A helical minibinder against Integrator complex subunit 10

This site on Integrator complex subunit 10 from Cyphomyrmex costatus poses a problem of mixed chemistry. Its largely helical surface sets aromatic and aliphatic side chains among small hydroxyl groups and charged residues, so a binder must cover nonpolar patches while accommodating their polar neighbours.

The target sequence, possibly one domain of the protein, is: MDNPLSKEDYLIMRAKKALPGDIYAAKSWLITARSLFPHSAKVQFEAYRIEKLSKNVKEAAKCFSEMFQNFPDDRDIWKEIETVTMCLRLEQCDSEAEFLCQMFQHIPQDLQHRLLIMTADHSEDTMEHCKLLLLLLRKFPQTIATHGPQV

The starting binder, of 68 residues, is: MEFSEEDPSVLKLFKEVLEEIMEAIDEIIKEGDDDEDDEDIEEYRKLKKRFEAMLEELKEDLEEEEAQ

Structure prediction before any mutation:
Amino acid sequence: MDNPLSKEDYLIMRAKKALPGDIYAAKSWLITARSLFPHSAKVQFEAYRIEKLSKNVKEAAKCFSEMFQNFPDDRDIWKEIETVTMCLRLEQCDSEAEFLCQMFQHIPQDLQHRLLIMTADHSEDTMEHCKLLLLLLRKFPQTIATHGPQV
Amino acid sequence: MEFSEEDPSVLKLFKEVLEEIMEAIDEIIKEGDDDEDDEDIEEYRKLKKRFEAMLEELKEDLEEEEAQ
Repeated sequence: MDNPLSKEDYLIMRAKKALPGDIYAAKSWLITARSLFPHSAKVQFEAYRIEKLSKNVKEAAKCFSEMFQNFPDDRDIWKEIETVTMCLRLEQCDSEAEFLCQMFQHIPQDLQHRLLIMTADHSEDTMEHCKLLLLLLRKFPQTIATHGPQV
Repeated sequence: MEFSEEDPSVLKLFKEVLEEIMEAIDEIIKEGDDDEDDEDIEEYRKLKKRFEAMLEELKEDLEEEEAQ
């Protein structure tokens, strides 16, 4: 259990230690981490988290779109994807839910569609599945013609 | 792992990356220097201060490594 920190984990740790006192220091550590480790799911997730903490809706949407496209199977990233869909279904009503709904509207339409299909496909609860299908069909009615039997 | 415990070649790579980032930021700030009210430029100035602090910390670690 006492493993030394990897180089990317060290940079993430320094970014986290700068918070909440200095968001610019946290961002500078993560910009460096992204330059050194451009294919790290952990670094992309933490870059997203910093933008979410900063309440920067457009930049958070950009980071979210990138990590969703690159690492949808990552545990922490998938958990955030599920949180976004819960907020879209109005199952959370706090300030975080309001931010995530705004962020989702800044995601490209094709990625919004893909995200809703993927979460509906992975839902195991029948009620949750139906709610996701309703949301999908209301937002993207063309889905009936293309994916109706499969969704 | 601390910077001082890292391989000197990794520390040199970190230094090169920081210097490249700072050069890019300096160019952005210089091109926008005529617009003092530009919020984007001020954001870059704030970031530059943090990269300078990171680079100074790294230089101290490199000096300790060279003393070995």

Every structure and binding outcome described here is computed, not measured. Initially, the binder's first helix lies against target Lys7, Leu11, Ile31, Thr32 and Leu36, its second covers the stretch from target Asp22 to Ile31, and its N-terminal loop reaches target Tyr10. Each candidate carries swaps chosen by a script and is compared with the working design, the best one so far.

1. Binder Arg50 to Gly removes a second-helix side chain that forms a salt bridge with target Asp22 and rests against Tyr24 and Ala25. The result is a large predicted gain, and this becomes the working design. The binder shifts, the Gly50 backbone hydrogen-bonds to target Ser28, and binder Phe14 reaches target Lys7 and Tyr10. Shedding the long side chain probably lets the helix settle closer, outweighing losses that include the salt bridge from binder Glu6 to target Lys7.

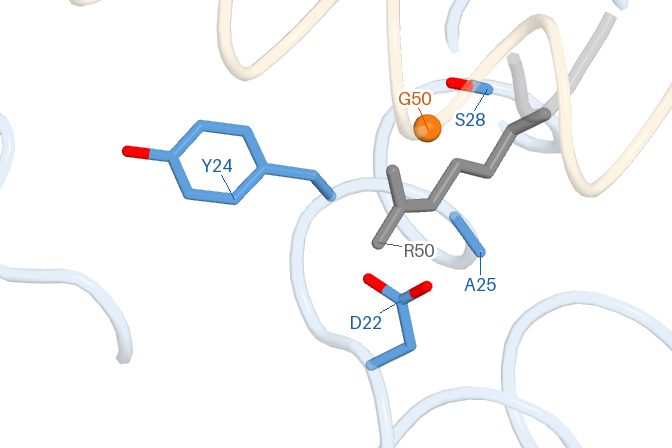
Arg50 to Gly, with the old side chain gray, the new residue orange, and target Asp22, Tyr24, Ala25 and Ser28 blue. Throughout, dashed lines are the polar contacts of just the one model drawn; the text follows the consensus of the predictions, so the two can differ.

2. Binder Glu43 to Arg changes a second-helix residue that lies against target Tyr24, hydrogen-bonds to it and pairs with target Lys27. The swap is predicted to weaken binding greatly and is dropped. No reliable binding arrangement emerges, plausibly because arginine turns attraction to the lysine into repulsion.

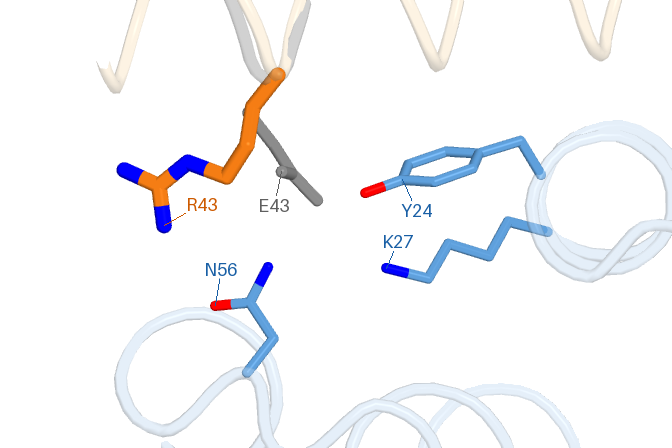
Glu43 to Arg, overlaid on the earlier pose, with target Tyr24, Lys27 and Asn56.

3. Binder Val17 to Ala comes with Met54 to Ile. The valine, in the first helix, touches target Thr32 and Leu36, while the methionine, in the second, touches Ser28, Trp29 and Thr32. This candidate is expected to be a stronger binder, and both swaps enter the working design. Ala17 keeps target Leu36, and Ile54 covers target Ala25, Ser28 and Trp29. Binder Ile21 now meets target Thr32, and the binder's Leu47 backbone hydrogen-bonds to target Ser28. Shorter side chains may allow a snugger fit, though neither swap can be credited alone.

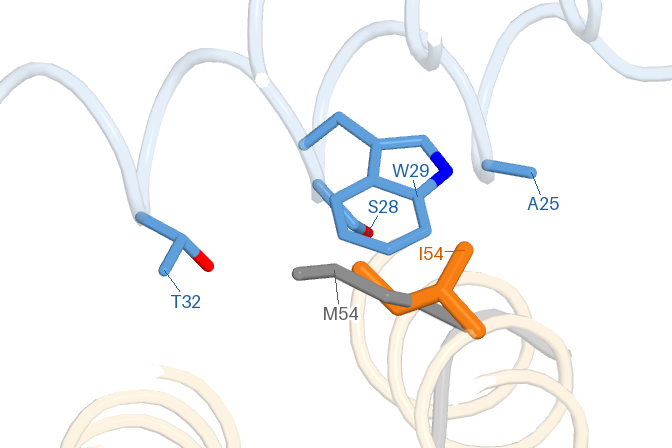
Met54 to Ile, with target Ala25, Ser28, Trp29 and Thr32.

4. Binder Glu43 to Arg recurs in the updated working design, where the glutamate still engages target Tyr24 and Lys27. A large predicted loss follows, and glutamate stays. The binder again cannot be placed with confidence, suggesting that the repacking has not relieved the charge conflict.

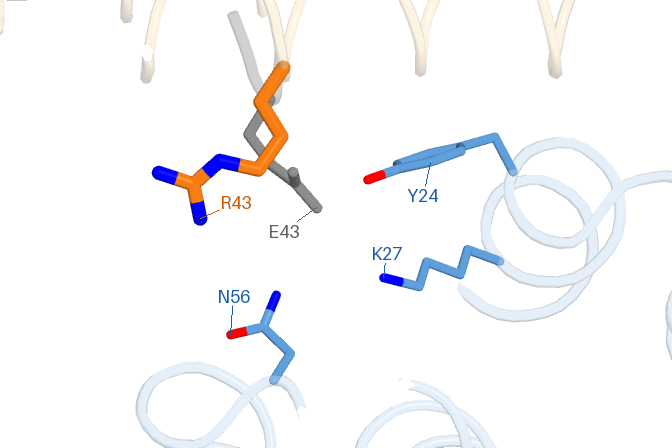
Glu43 to Arg, superimposed on the earlier pose, beside target Tyr24, Lys27 and Asn56.

5. Binder Leu13 to Glu is paired with Asp61 to Glu. The first-helix leucine contacts target Leu36, and the second-helix aspartate forms a salt bridge with target Arg14. Together they are predicted to weaken binding sharply, and neither is kept. The binder moves, leaving neither glutamate with a lasting target contact. Disturbing both helices at once may be responsible, but this candidate cannot separate the effects.

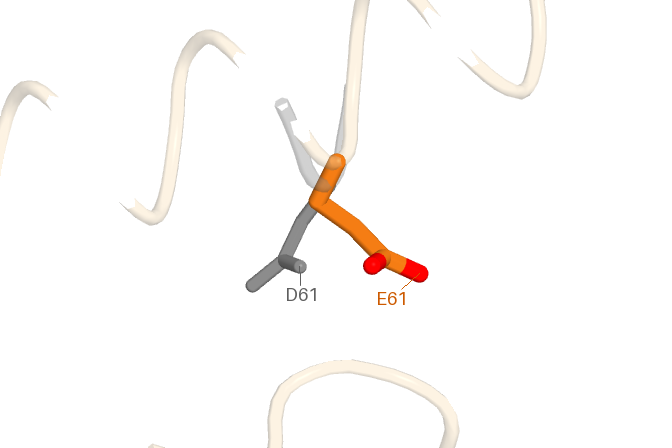
Asp61 to Glu, with the old binder laid onto the new pose and no target residue near enough to draw.

6. Binder Phe51 to Tyr and Leu58 to Ile both alter the second helix. Phe51 sits against target Ser28 and Ile31, with a backbone hydrogen bond to the serine, and Leu58 touches target Trp29. The candidate is expected to be a much weaker binder and is set aside. Its placement is uncertain. The added hydroxyl may be costly to bury, or the isoleucine's branching may fit the tryptophan poorly.

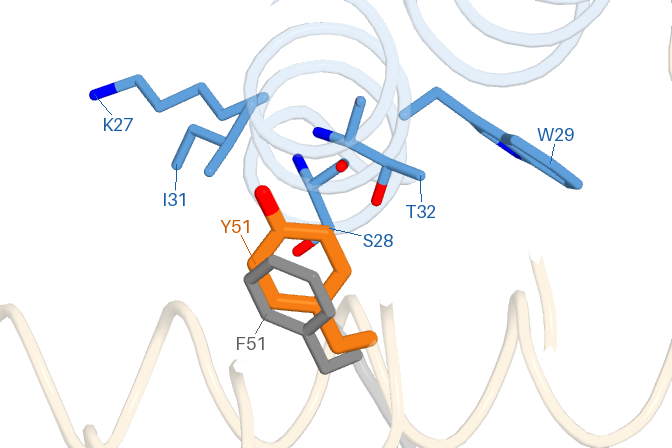
Phe51 to Tyr, overlaid on the earlier pose, with target Lys27, Ser28, Trp29, Ile31 and Thr32.

7. Binder Glu43 to Arg and Asp61 to Glu change the salt-bridge partners of target Lys27 and Arg14, respectively. The predicted loss is large, so the working design stands. No dependable pose results. Charge reversal at position 43 is probably sufficient, given its effect alone.

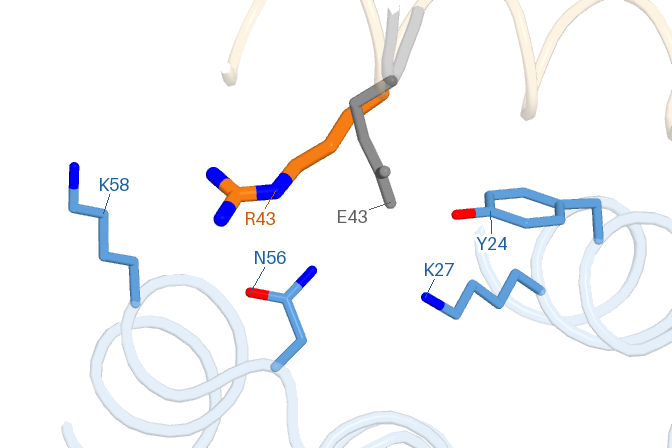
Glu43 to Arg, laid onto the earlier pose, with target Tyr24, Lys27, Asn56 and Lys58.

8. Binder Phe3 to Ala accompanies Asp61 to Glu. The loop phenylalanine lies against target Tyr10 and Met13, and the aspartate pairs with target Arg14. Predicted binding is essentially unchanged, and the swaps are not adopted. Ala3 makes no persistent contact, Glu61 preserves the salt bridge, and binder Ile21 gains target Ser35. The loop's aromatic ring appears dispensable here.

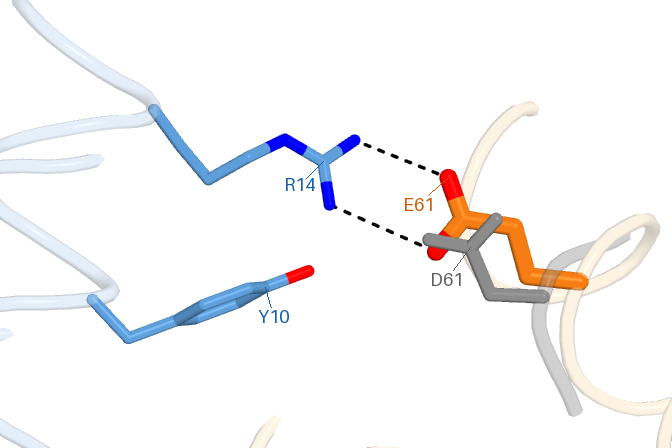
Asp61 to Glu, with target Tyr10 and Arg14.

9. Binder Phe3 to Asp is combined with Leu47 to Ser. Phe3 touches target Tyr10 and Met13, while Leu47, in the second helix, nestles among target Tyr24, Lys27 and Ile31. Binding is predicted to weaken greatly, and both swaps are discarded. The complex has no well-defined arrangement. Since position 3 tolerates losing its ring, the missing nonpolar bulk at 47 is the likelier cause, although the aspartate's charge may contribute.

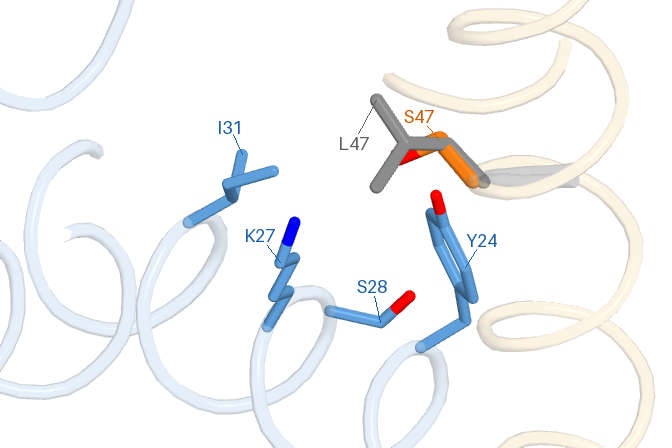
Leu47 to Ser, overlaid on the earlier pose, with target Tyr24, Lys27, Ser28 and Ile31.

10. Binder Ser4 to Lys adds a positive charge at a loop position with no regular target partner. There is no appreciable predicted change, and serine remains. The lysine also finds no partner, which probably explains the indifference. Binder Leu58 loses contact with target Trp29 at no evident cost.

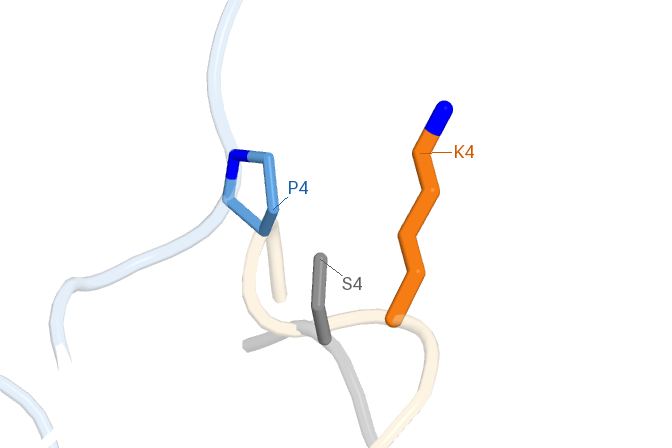
Ser4 to Lys, with target Pro4.

11. Binder Gly50 to Arg, restoring the starting residue, comes with Ile54 to Asn. The glycine only grazes target Tyr24, Ala25 and Ser28, and the isoleucine covers Ala25, Ser28 and Trp29. This pair brings a large predicted loss and is rejected. Arg50 regains its salt bridge with target Asp22, and Asn54 hydrogen-bonds to target Trp29 and the Ala25 backbone, but binder Phe51 loses its backbone bond to target Ser28. The new polar contacts seemingly cannot replace close approach and nonpolar packing, perhaps because polar groups must give up water to form them.

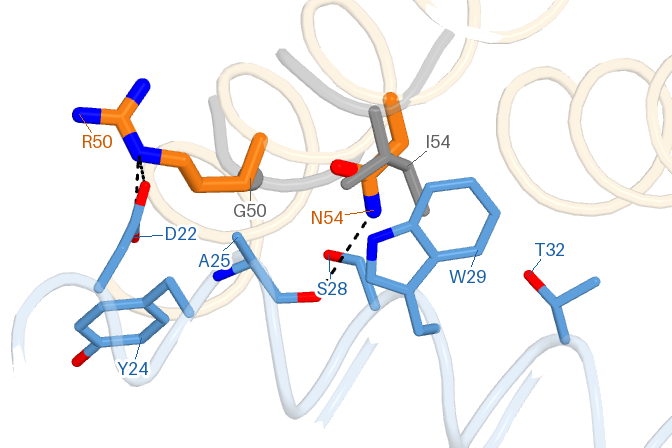
Ile54 to Asn and Gly50 to Arg, with target Asp22, Tyr24, Ala25, Ser28, Trp29 and Thr32.

12. Binder Phe3 to Met and Leu47 to Phe keep both positions hydrophobic. Phe3 contacts target Tyr10 and Met13, and Leu47 contacts target Tyr24, Lys27 and Ile31. A much weaker binder is expected, and the working design is retained. No convincing pose is found. The ring may be too bulky for the space that leucine fills, though the methionine's part is not isolated.

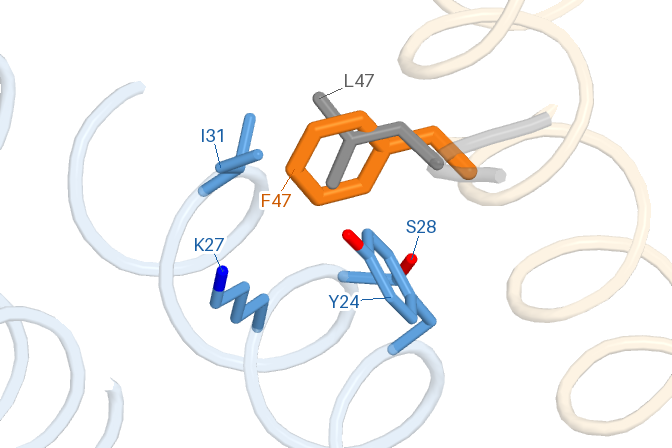
Leu47 to Phe, with target Tyr24, Lys27, Ser28 and Ile31.

13. Binder Asp61 to Glu, on its own, lengthens the acid that pairs with target Arg14. Predicted binding stays level, and aspartate is kept. Glutamate makes the same salt bridge, presumably because the flexible arginine accommodates either length. This swap alone therefore does not account for the losses in candidates 5 and 7.

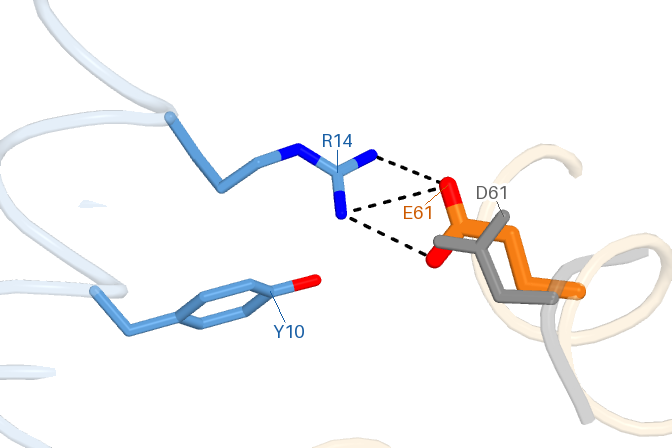
Asp61 to Glu, beside target Tyr10 and Arg14.

14. Binder Leu13 to Tyr and Leu47 to Thr replace one leucine facing target Leu36 and another facing target Tyr24, Lys27 and Ile31. The outcome is a large predicted loss, and neither swap goes forward. The binder's position is unresolved. Threonine is shorter, more polar and less favorable in a helix than leucine, which fits a need for leucine at 47, but the bulky tyrosine could also interfere.

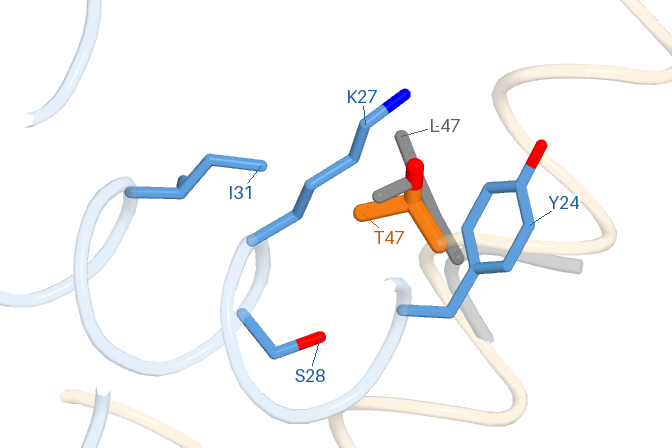
Leu47 to Thr, with target Tyr24, Lys27, Ser28 and Ile31.

15. Binder Ala17 to Gly removes a methyl group touching target Leu36, while Glu43 to Gln neutralizes the partner of target Tyr24 and Lys27. The combination is predicted to weaken binding severely and is dropped. Without a trustworthy pose, either of two explanations is plausible: glutamine cannot form the salt bridge, and glycine may loosen the first helix and its packing.

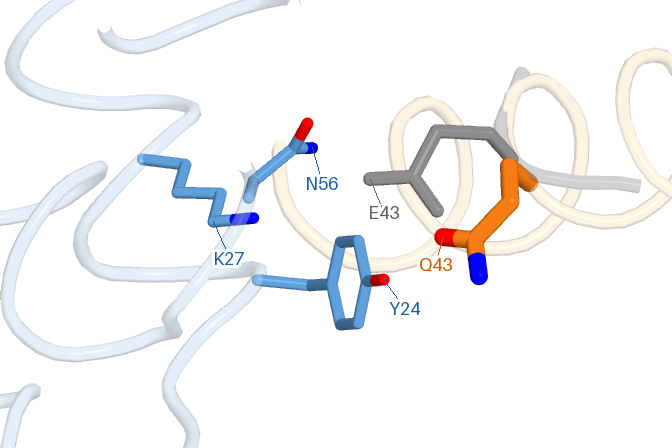
Glu43 to Gln, overlaid on the earlier pose, with target Tyr24, Lys27 and Asn56.

16. Binder Lys46 to Phe puts an aromatic ring where a second-helix lysine leans on target Tyr24. This candidate is expected to bind far more weakly, so lysine stays. No clear binding mode remains to show why. A rigid ring may crowd the tyrosine where a flexible chain can bend around it.

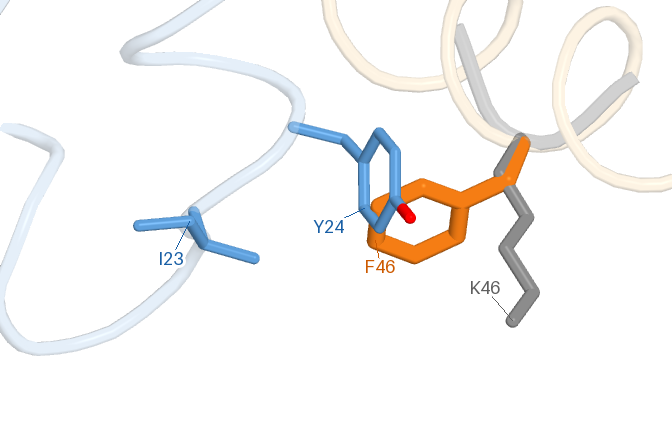
Lys46 to Phe, laid onto the earlier pose, with target Ile23 and Tyr24.

17. Binder Leu13 to Glu, now alone, places an acid at the position touching target Leu36. Neither a gain nor a loss is predicted, and leucine is retained. Glu13 forms a salt bridge with target Lys7, which may offset the lost packing, while binder Leu58 leaves target Trp29. The loss in candidate 5 thus appears to arise from combining two individually tolerated swaps, for reasons the contacts do not reveal.

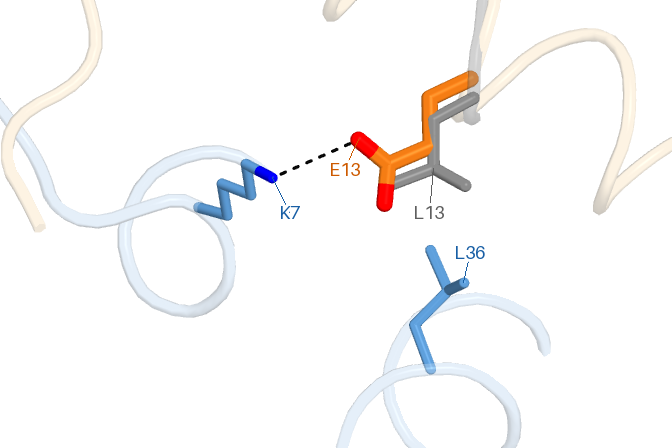
Leu13 to Glu, with target Lys7 and Leu36.

18. Binder Glu6 to Ile makes a loop residue beside target Tyr10 nonpolar. Predicted binding is about the same, and the swap is not taken up. Ile6 still touches the tyrosine, and binder Phe3 gains target Lys17. The charge at position 6 seems to matter little.

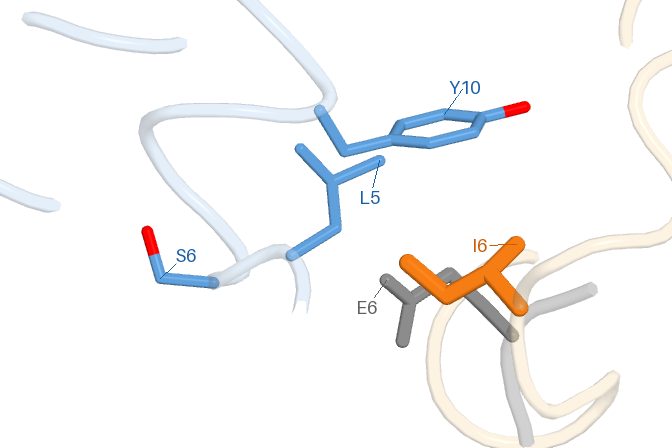
Glu6 to Ile, with target Leu5, Ser6 and Tyr10.

The best design overall is candidate 3, which carries Arg50 to Gly, Val17 to Ala and Met54 to Ile. Its interface is confidently modelled, and it is expected to be a much stronger binder than the start.

Its sequence is: MEFSEEDPSVLKLFKEALEEIMEAIDEIIKEGDDDEDDEDIEEYRKLKKGFEAILEELKEDLEEEEAQ

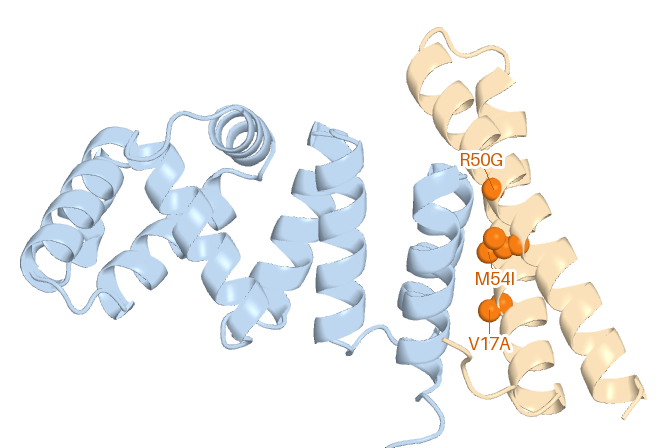
The final complex, with the target pale blue, the binder pale orange and the side chains that differ from the start as orange spheres.

The predictions favor a binder whose second helix lies close against the target from Tyr24 to Ile31. On the binder, that means glycine rather than arginine at 50, the only single swap to give a large predicted gain, along with an acid at 43 for target Lys27 and lysine rather than phenylalanine at 46. Nonpolar Leu47, Phe51 and Ile54 complete this face, although the evidence for each comes from paired swaps. On the first helix, Phe14, a small Ala17 and Ile21 supply further nonpolar packing. Binder Glu57 and either acid at 61 pair with target Arg14, while loop positions 3, 4 and 6 each tolerate some change.

The predictions disfavor arginine at binder position 43, arginine at 50 together with asparagine at 54, and tyrosine at 51 together with isoleucine at 58. Every candidate that replaces Leu47 also shows a large predicted loss. So does glutamate at both 13 and 61, a sign that swaps tolerated separately need checking together.